Biochemist: The target is a bacterial Phage ABA sandwich domain-containing protein: MISPVLPIVSESMAESLKKLGFSDMTPFCYRDGVLTEFKEDLLLAPSLQEVQAWIGRRKRLDVLVYREVFFNEVGKFYAVIINRKDGMMRETAKCPTYNLALETGLKVAINFLGKKKRRRKR

The starting nanobody, numbered sequentially along its chain, is: QVQLVESGGGSVQAGGSLRLSCAASGYILNLFAVGWFRQAPGKEREGVAALRTRFGDTYYADSVKGRFTVSLDNAKNTVYLQMNSLKPEDTALYYCAARKPPGSVLDRPEKYDYWGQGTQVTVSA

Predicted structure:
């Protein structure tokens, strides 16, 4: 049984990352939908934090997580996606946890990159 | 370079209602948040309500919860503050303010970059 310390992307997200050129070494992979230890030629399965670092470095999209503070209350979380190429910013809806906010922000970033790749191919 | 113009202030008896408007220049959805602040004579400016523009989340000071409602009309590029059940302690100069950068703190004036000139609300006993 594999028990990662950090939250690992879904197989669907891992496939999207592969299409976007993700190739960084990861300790885990998917084999036929099952999470396993790294092995060459398997689908790489990064943690949310590894994707955050890669997308910032290779795609120049910063995905940041904030926690709301208002009127002496500590609220929920949300993510902000910053495109360093043009300064455009997007935020997500509120999420109850840090990791859900991070995952939501990364999904937004990946979807944005997927739309740009399709337009260029055409 | 956002311009904000408040309107709708005036005098009203206790228990009455007023609706303040904050018309913004530019693209209101490019603002992270719009906040309403007020300052009574001899007091510091305080947060009243805030709205996150893209998702419509709203936030209220305890002193106005249930009485005030903030809303956004995207087509008119305008944020409203509906003030019901007004009390004399609501008497103040009311400002709308906006910020572009996201962040954690939504209720402190120093976190807002663009300010209107203010509109006076006076509530008589």

Structural biologist: All structures and outcomes here come from prediction rather than measurement, so real binding may differ.

Biochemist: What does P101R do in the nanobody's CDR3?

Structural biologist: The modelled interface improves, and the mutation is kept. Pro101 has no lasting contact with the target, whereas arginine just reaches target Met89, and the neighbouring binder Pro102 gains contact with target Glu91. Since arginine contributes so little directly, removing proline's backbone constraint may help the loop settle.

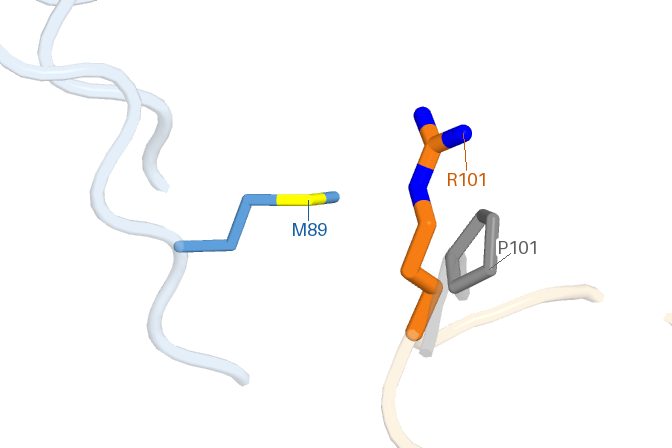
P101R is shown near target Met89, with the old side chain gray, the new one orange and target residues blue. Dashes in these pictures mark polar contacts in a single prediction; the text follows the consensus of the predictions, so the two can differ.

Biochemist: How about A50W in CDR2?

Structural biologist: It scores below the best design so far and is dropped. Alanine makes no steady contact, while tryptophan reaches target Phe71. In CDR3, binder Leu106 gains contact with target Glu68, and Pro102 trades target Glu91 for Tyr78. The aromatic pairing looks reasonable, so the contacts don't clearly explain the decline.

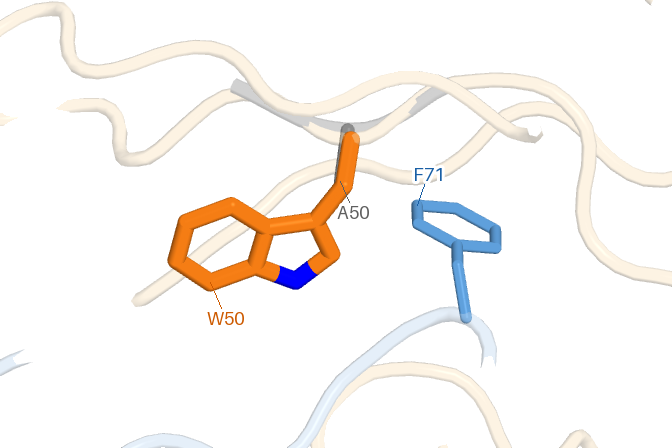
A50W is shown with target Phe71.

Biochemist: And F55L, also in CDR2?

Structural biologist: The modelled interface deteriorates, so Phe55 stays. Its ring lies against target Glu91, Thr92 and Ala93, whereas leucine only grazes Thr92 and Lys94. Binder Arg52 exchanges its hydrogen bond to the target's Thr92 backbone for a salt bridge with Glu91, which binder Pro102 no longer touches. The smaller side chain probably covers this patch less well.

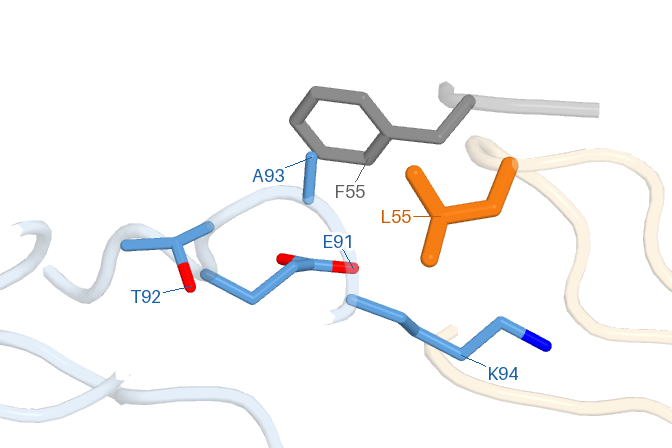
F55L is shown with target Glu91, Thr92, Ala93 and Lys94.

Biochemist: What happens with L29G in CDR1?

Structural biologist: This candidate scores below the best design so far and is set aside. Neither residue steadily touches the target, and binder Pro102 gains contact with target Tyr78, so the contacts offer no explanation. Glycine might loosen CDR1.

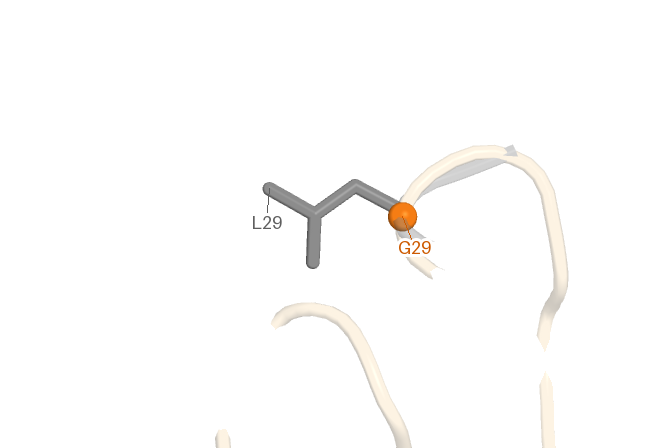
L29G is shown, with no target residue close enough to draw.

Biochemist: What about F32S in the same loop?

Structural biologist: The modelled interface deteriorates sharply, and Phe32 is retained. Its ring rests against target Tyr78 and Glu91, while the serine variant cannot be placed reliably on the target. A small polar side chain presumably cannot replace that broad surface.

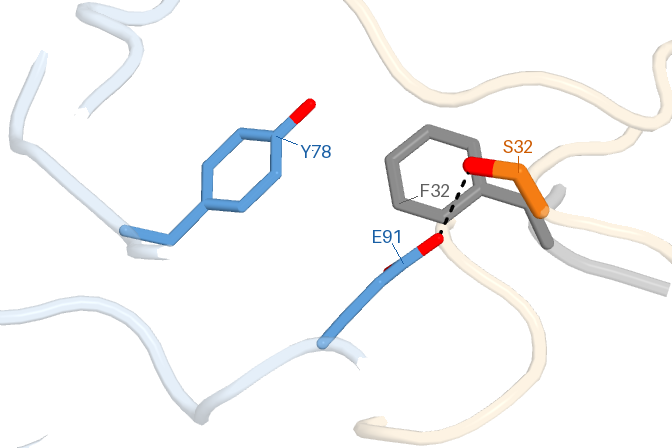
F32S is shown with target Tyr78 and Glu91.

Biochemist: Suppose F55L comes with D57N in CDR2?

Structural biologist: The pair scores far below the best design so far and is discarded. No dependable binding mode emerges. Besides losing the Phe55 ring, the binder loses the charge that lets Asp57 form a salt bridge with target Lys94. F55L alone costs less, suggesting that this charge helps in the current design.

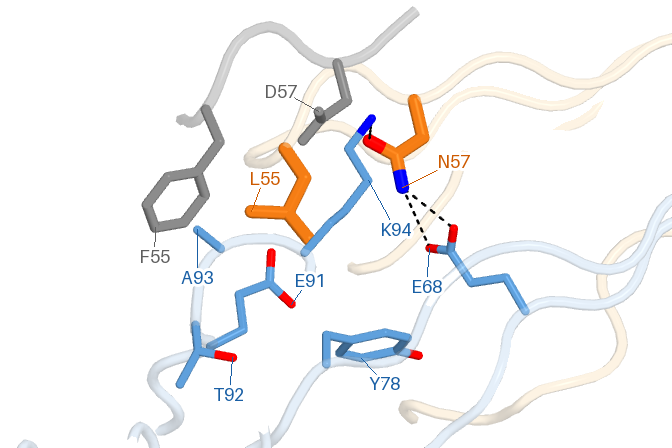
F55L and D57N are shown with target Glu68, Tyr78, Glu91, Thr92, Ala93 and Lys94.

Biochemist: And A50W together with F55L?

Structural biologist: The modelled interface improves, and both are carried forward, although each is unfavorable alone. Trp50 now meets target Phe70 as well as Phe71, and Leu55 sits against target Glu91, without phenylalanine's reach to Thr92 and Ala93. Binder Arg52 swaps its bond to the target's Thr92 backbone for a salt bridge with Glu91, and binder Leu106 gains contact with target Glu68. Perhaps the smaller residue at 55 lets CDR2 shift so that tryptophan fits the aromatic patch.

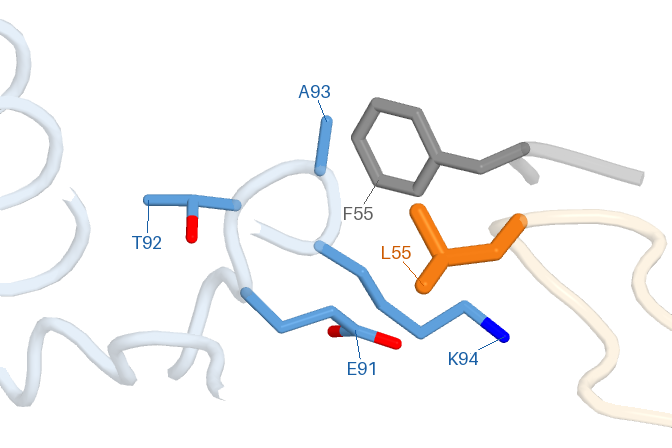
F55L is shown with target Glu91, Thr92, Ala93 and Lys94.

Biochemist: What does A33L do in CDR1?

Structural biologist: It scores about level with the best design so far and isn't adopted. Neither alanine nor leucine has a lasting target contact. Nearby, binder Arg52 returns from target Glu91 to the Thr92 backbone, and binder Leu55 gains contact with Thr92, among other shifts that seem to cancel out.

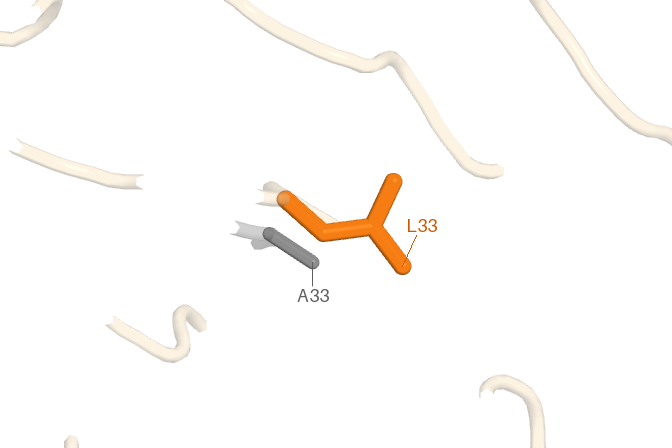
A33L is shown, with no target residue within drawing range.

Biochemist: What if A33L is combined with R52K in CDR2 and P102F in CDR3?

Structural biologist: This candidate scores above the best design so far, and all three are kept. Leu33 still makes no steady contact. Lys52 preserves arginine's salt bridge with target Glu68 but gives up the one with Glu91. Phe102 keeps proline's contacts with target Tyr66, Val80 and Met89 and adds Glu91, and an aromatic ring plausibly suits that largely hydrophobic strand surface. Binder Asp57 loses its salt bridge with target Lys94, but also its proximity to the like-charged Glu68. The credit can't be divided among the mutations.

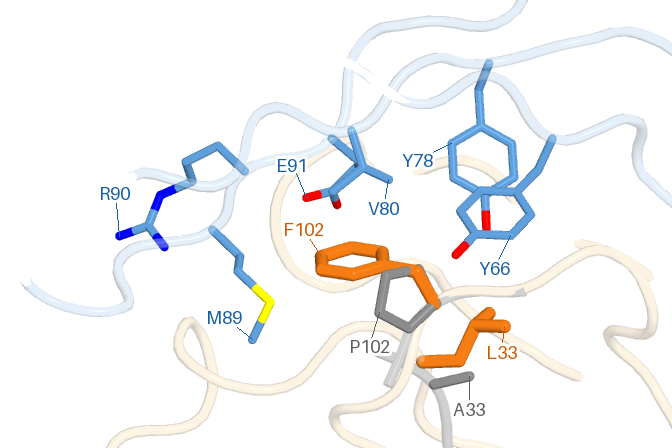
P102F and A33L are shown with target Tyr66, Tyr78, Val80, Met89, Arg90 and Glu91.

Biochemist: How do K100R and L106Y fare in CDR3?

Structural biologist: The modelled interface deteriorates, and neither is kept. Position 100 has no steady target contact either way. Tyr106 retains leucine's contact with target Glu68 and backbone bond to Val69, adding a hydrogen bond to Glu68 and contact with Phe70. However, binder Trp50 loses target Phe70, and binder Asp62 approaches the like-charged target Glu73. Tyrosine may compete with tryptophan for Phe70, though its effect isn't isolated.

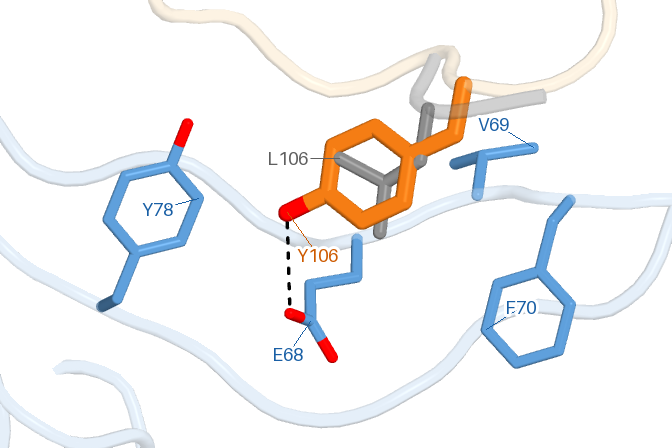
L106Y is shown with target Glu68, Val69, Phe70 and Tyr78.

Biochemist: What about R54K and Y59S in CDR2, with S104G in CDR3?

Structural biologist: Together they score far below the best design so far, which stays unchanged. The prediction finds no trustworthy placement. Binder Arg54 normally forms a salt bridge with target Glu91, Tyr59 engages target Glu68 and Phe70, and Ser104 hydrogen-bonds to the target backbone at Arg67 and Val69. Shortening the charged residue, removing the ring or making the loop more flexible could each contribute.

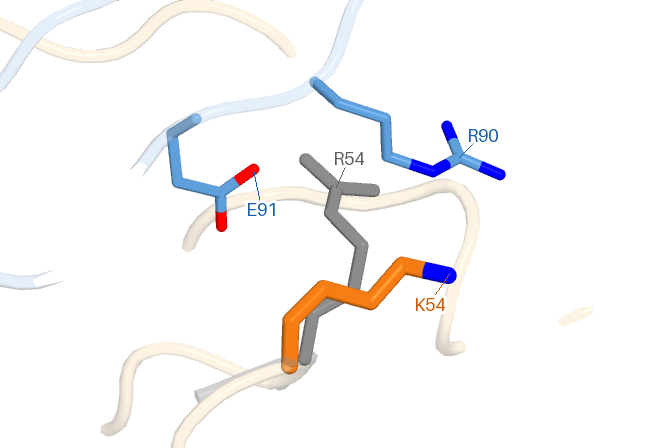
R54K is shown with target Arg90 and Glu91, with the variant laid onto the earlier design's pose.

Biochemist: And Y59L with V105D in CDR3?

Structural biologist: The modelled interface deteriorates greatly, so both are dropped. Again the binder's position is uncertain. Leucine lacks the hydroxyl that Tyr59 offers target Glu68, while aspartate puts a charge where Val105 makes a hydrophobic contact with target Val69. Either could be responsible.

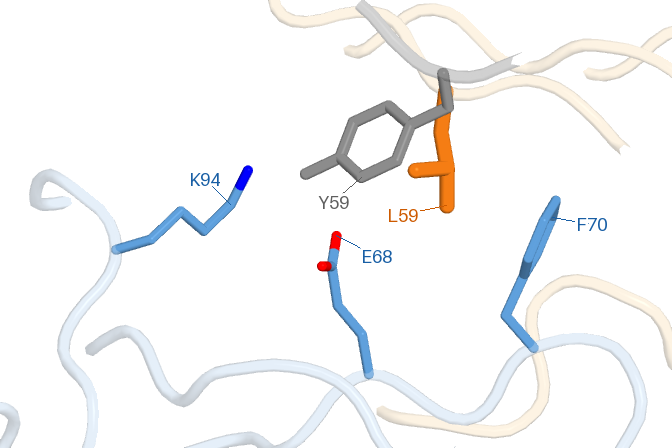
Y59L is shown with target Glu68, Phe70 and Lys94.

Biochemist: What comes of W50Y in CDR2, plus G103I and R108L in CDR3?

Structural biologist: The candidate scores far below the best design so far and is rejected. Tyr50 keeps target Phe71 but loses Phe70. Ile103 preserves glycine's backbone hydrogen bond to target Tyr78, while Leu108 forfeits arginine's hydrogen bond to target Asn72. Binder Leu106 also loses target Glu68, and binder Asp57 and Asp62 move near target Glu68 and Glu73, respectively. Lost contacts and charge repulsion may both matter, but no single mutation can be blamed.

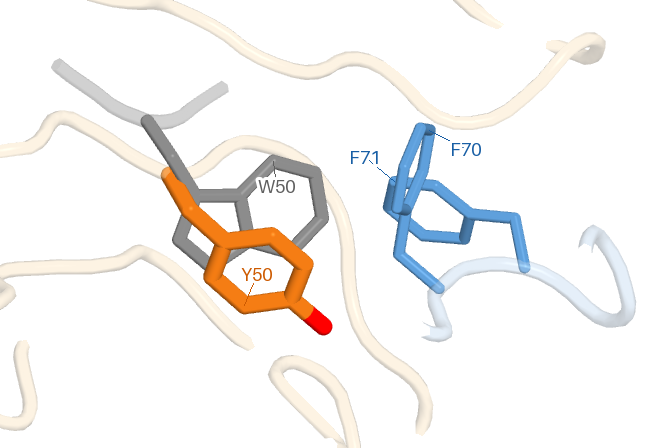
W50Y is shown with target Phe70 and Phe71.

Biochemist: What does Y59Q do by itself?

Structural biologist: The modelled interface deteriorates severely, leaving no credible docking arrangement, so Tyr59 stays. Glutamine can hydrogen-bond, but has no ring to lay against target Glu68 and Phe70. Tyrosine probably suits this spot by supplying both a flat surface and a hydroxyl, which also fits the serine and leucine candidates.

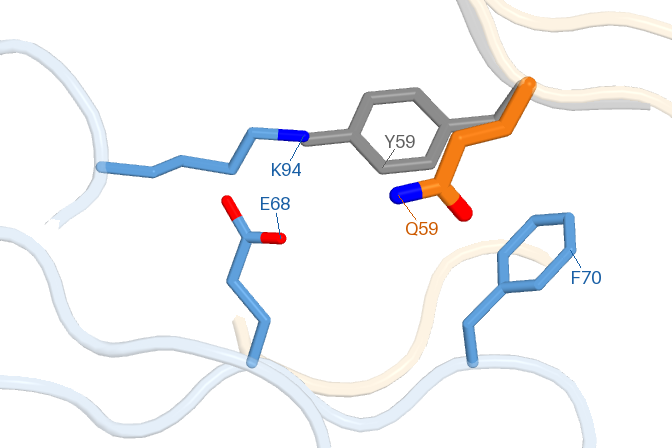
Y59Q is shown with target Glu68, Phe70 and Lys94, with the variant overlaid on the earlier design's pose.

Biochemist: How about D107G in CDR3?

Structural biologist: It scores below the best design so far and isn't kept. Asp107 touches target Phe70 and hydrogen-bonds to the backbone of Phe71, whereas glycine only brushes target Val69. Binder Val105 also loses Val69. New contacts from binder Lys65 to target Glu73 and binder Leu106 to target Phe70 apparently don't compensate.

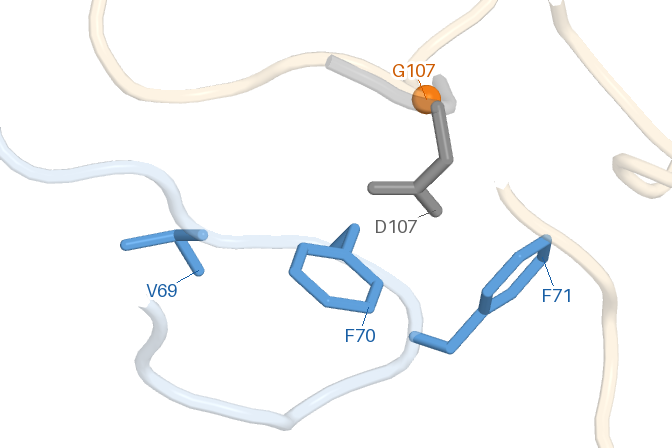
D107G is shown with target Val69, Phe70 and Phe71.

Biochemist: And G103W in that loop?

Structural biologist: The modelled interface deteriorates steeply, and glycine is retained. The backbone hydrogen bond to target Tyr78 survives, and binder Leu55 and Asp107 even gain contacts with target Thr92 and Phe71, respectively. The contacts don't account for the drop. The loop may need glycine's small size or backbone freedom, consistent with the isoleucine candidate.

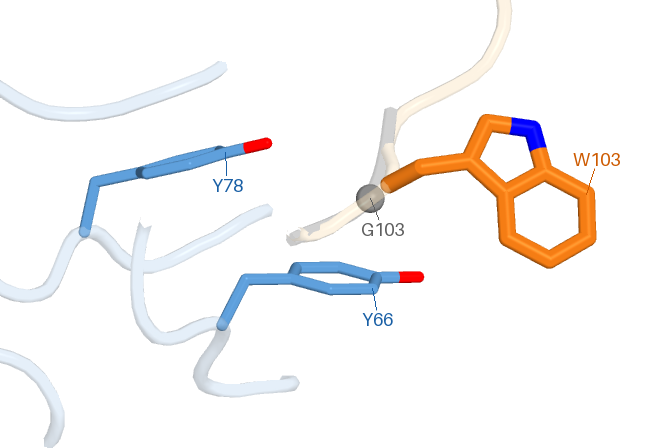
G103W is shown with target Tyr66 and Tyr78.

Biochemist: What happens with K52D in CDR2?

Structural biologist: It scores far below the best design so far and is discarded. No convincing complex is predicted. Lys52 forms a salt bridge with target Glu68, as arginine does in earlier designs, so aspartate likely turns attraction into repulsion.

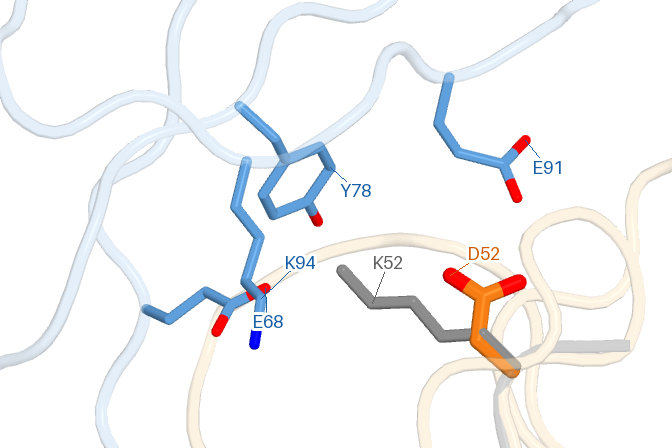
K52D is shown with target Glu68, Tyr78, Glu91 and Lys94, with the variant laid onto the earlier design's pose.

Biochemist: Which design is best overall?

Structural biologist: The one carrying A33L, A50W, R52K, F55L, P101R and P102F. It scores far above the start and has a confidently predicted interface.

Its sequence is: QVQLVESGGGSVQAGGSLRLSCAASGYILNLFLVGWFRQAPGKEREGVAWLKTRLGDTYYADSVKGRFTVSLDNAKNTVYLQMNSLKPEDTALYYCAARKRFGSVLDRPEKYDYWGQGTQVTVSA

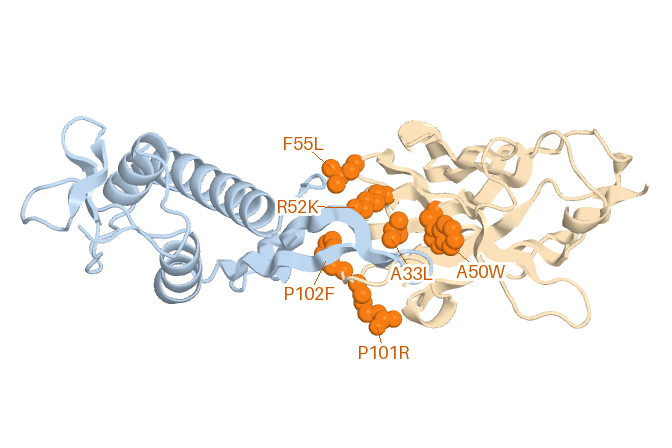
The whole final complex is shown with the target pale blue, the binder pale orange and side chains that differ from the start as orange spheres.

Biochemist: So what does this target want from a binder?

Structural biologist: The predictions favor aromatic side chains across its strands and adjoining loop: binder Phe32 against target Tyr78 and Glu91, Tyr59 against Glu68 and Phe70, and Trp50 against Phe70 and Phe71, provided Leu55 accompanies it. Binder Phe102 covers target Tyr66, Val80 and Met89, though its benefit is seen only in combination.

They also favor positive charges facing the target's glutamates, with binder Lys52 at Glu68 and Arg54 at Glu91. CDR3 follows the target's strand edge, where binder Ser104 and Leu106 pair with the Val69 backbone and Asp107 bonds to that of Phe71. The same loop does better with arginine than proline at 101, and with glycine at 103.

The changes to avoid are a negative charge at binder position 52, loss of the rings at 32 or 59, bulk at 103, and glycine at 29 or 107.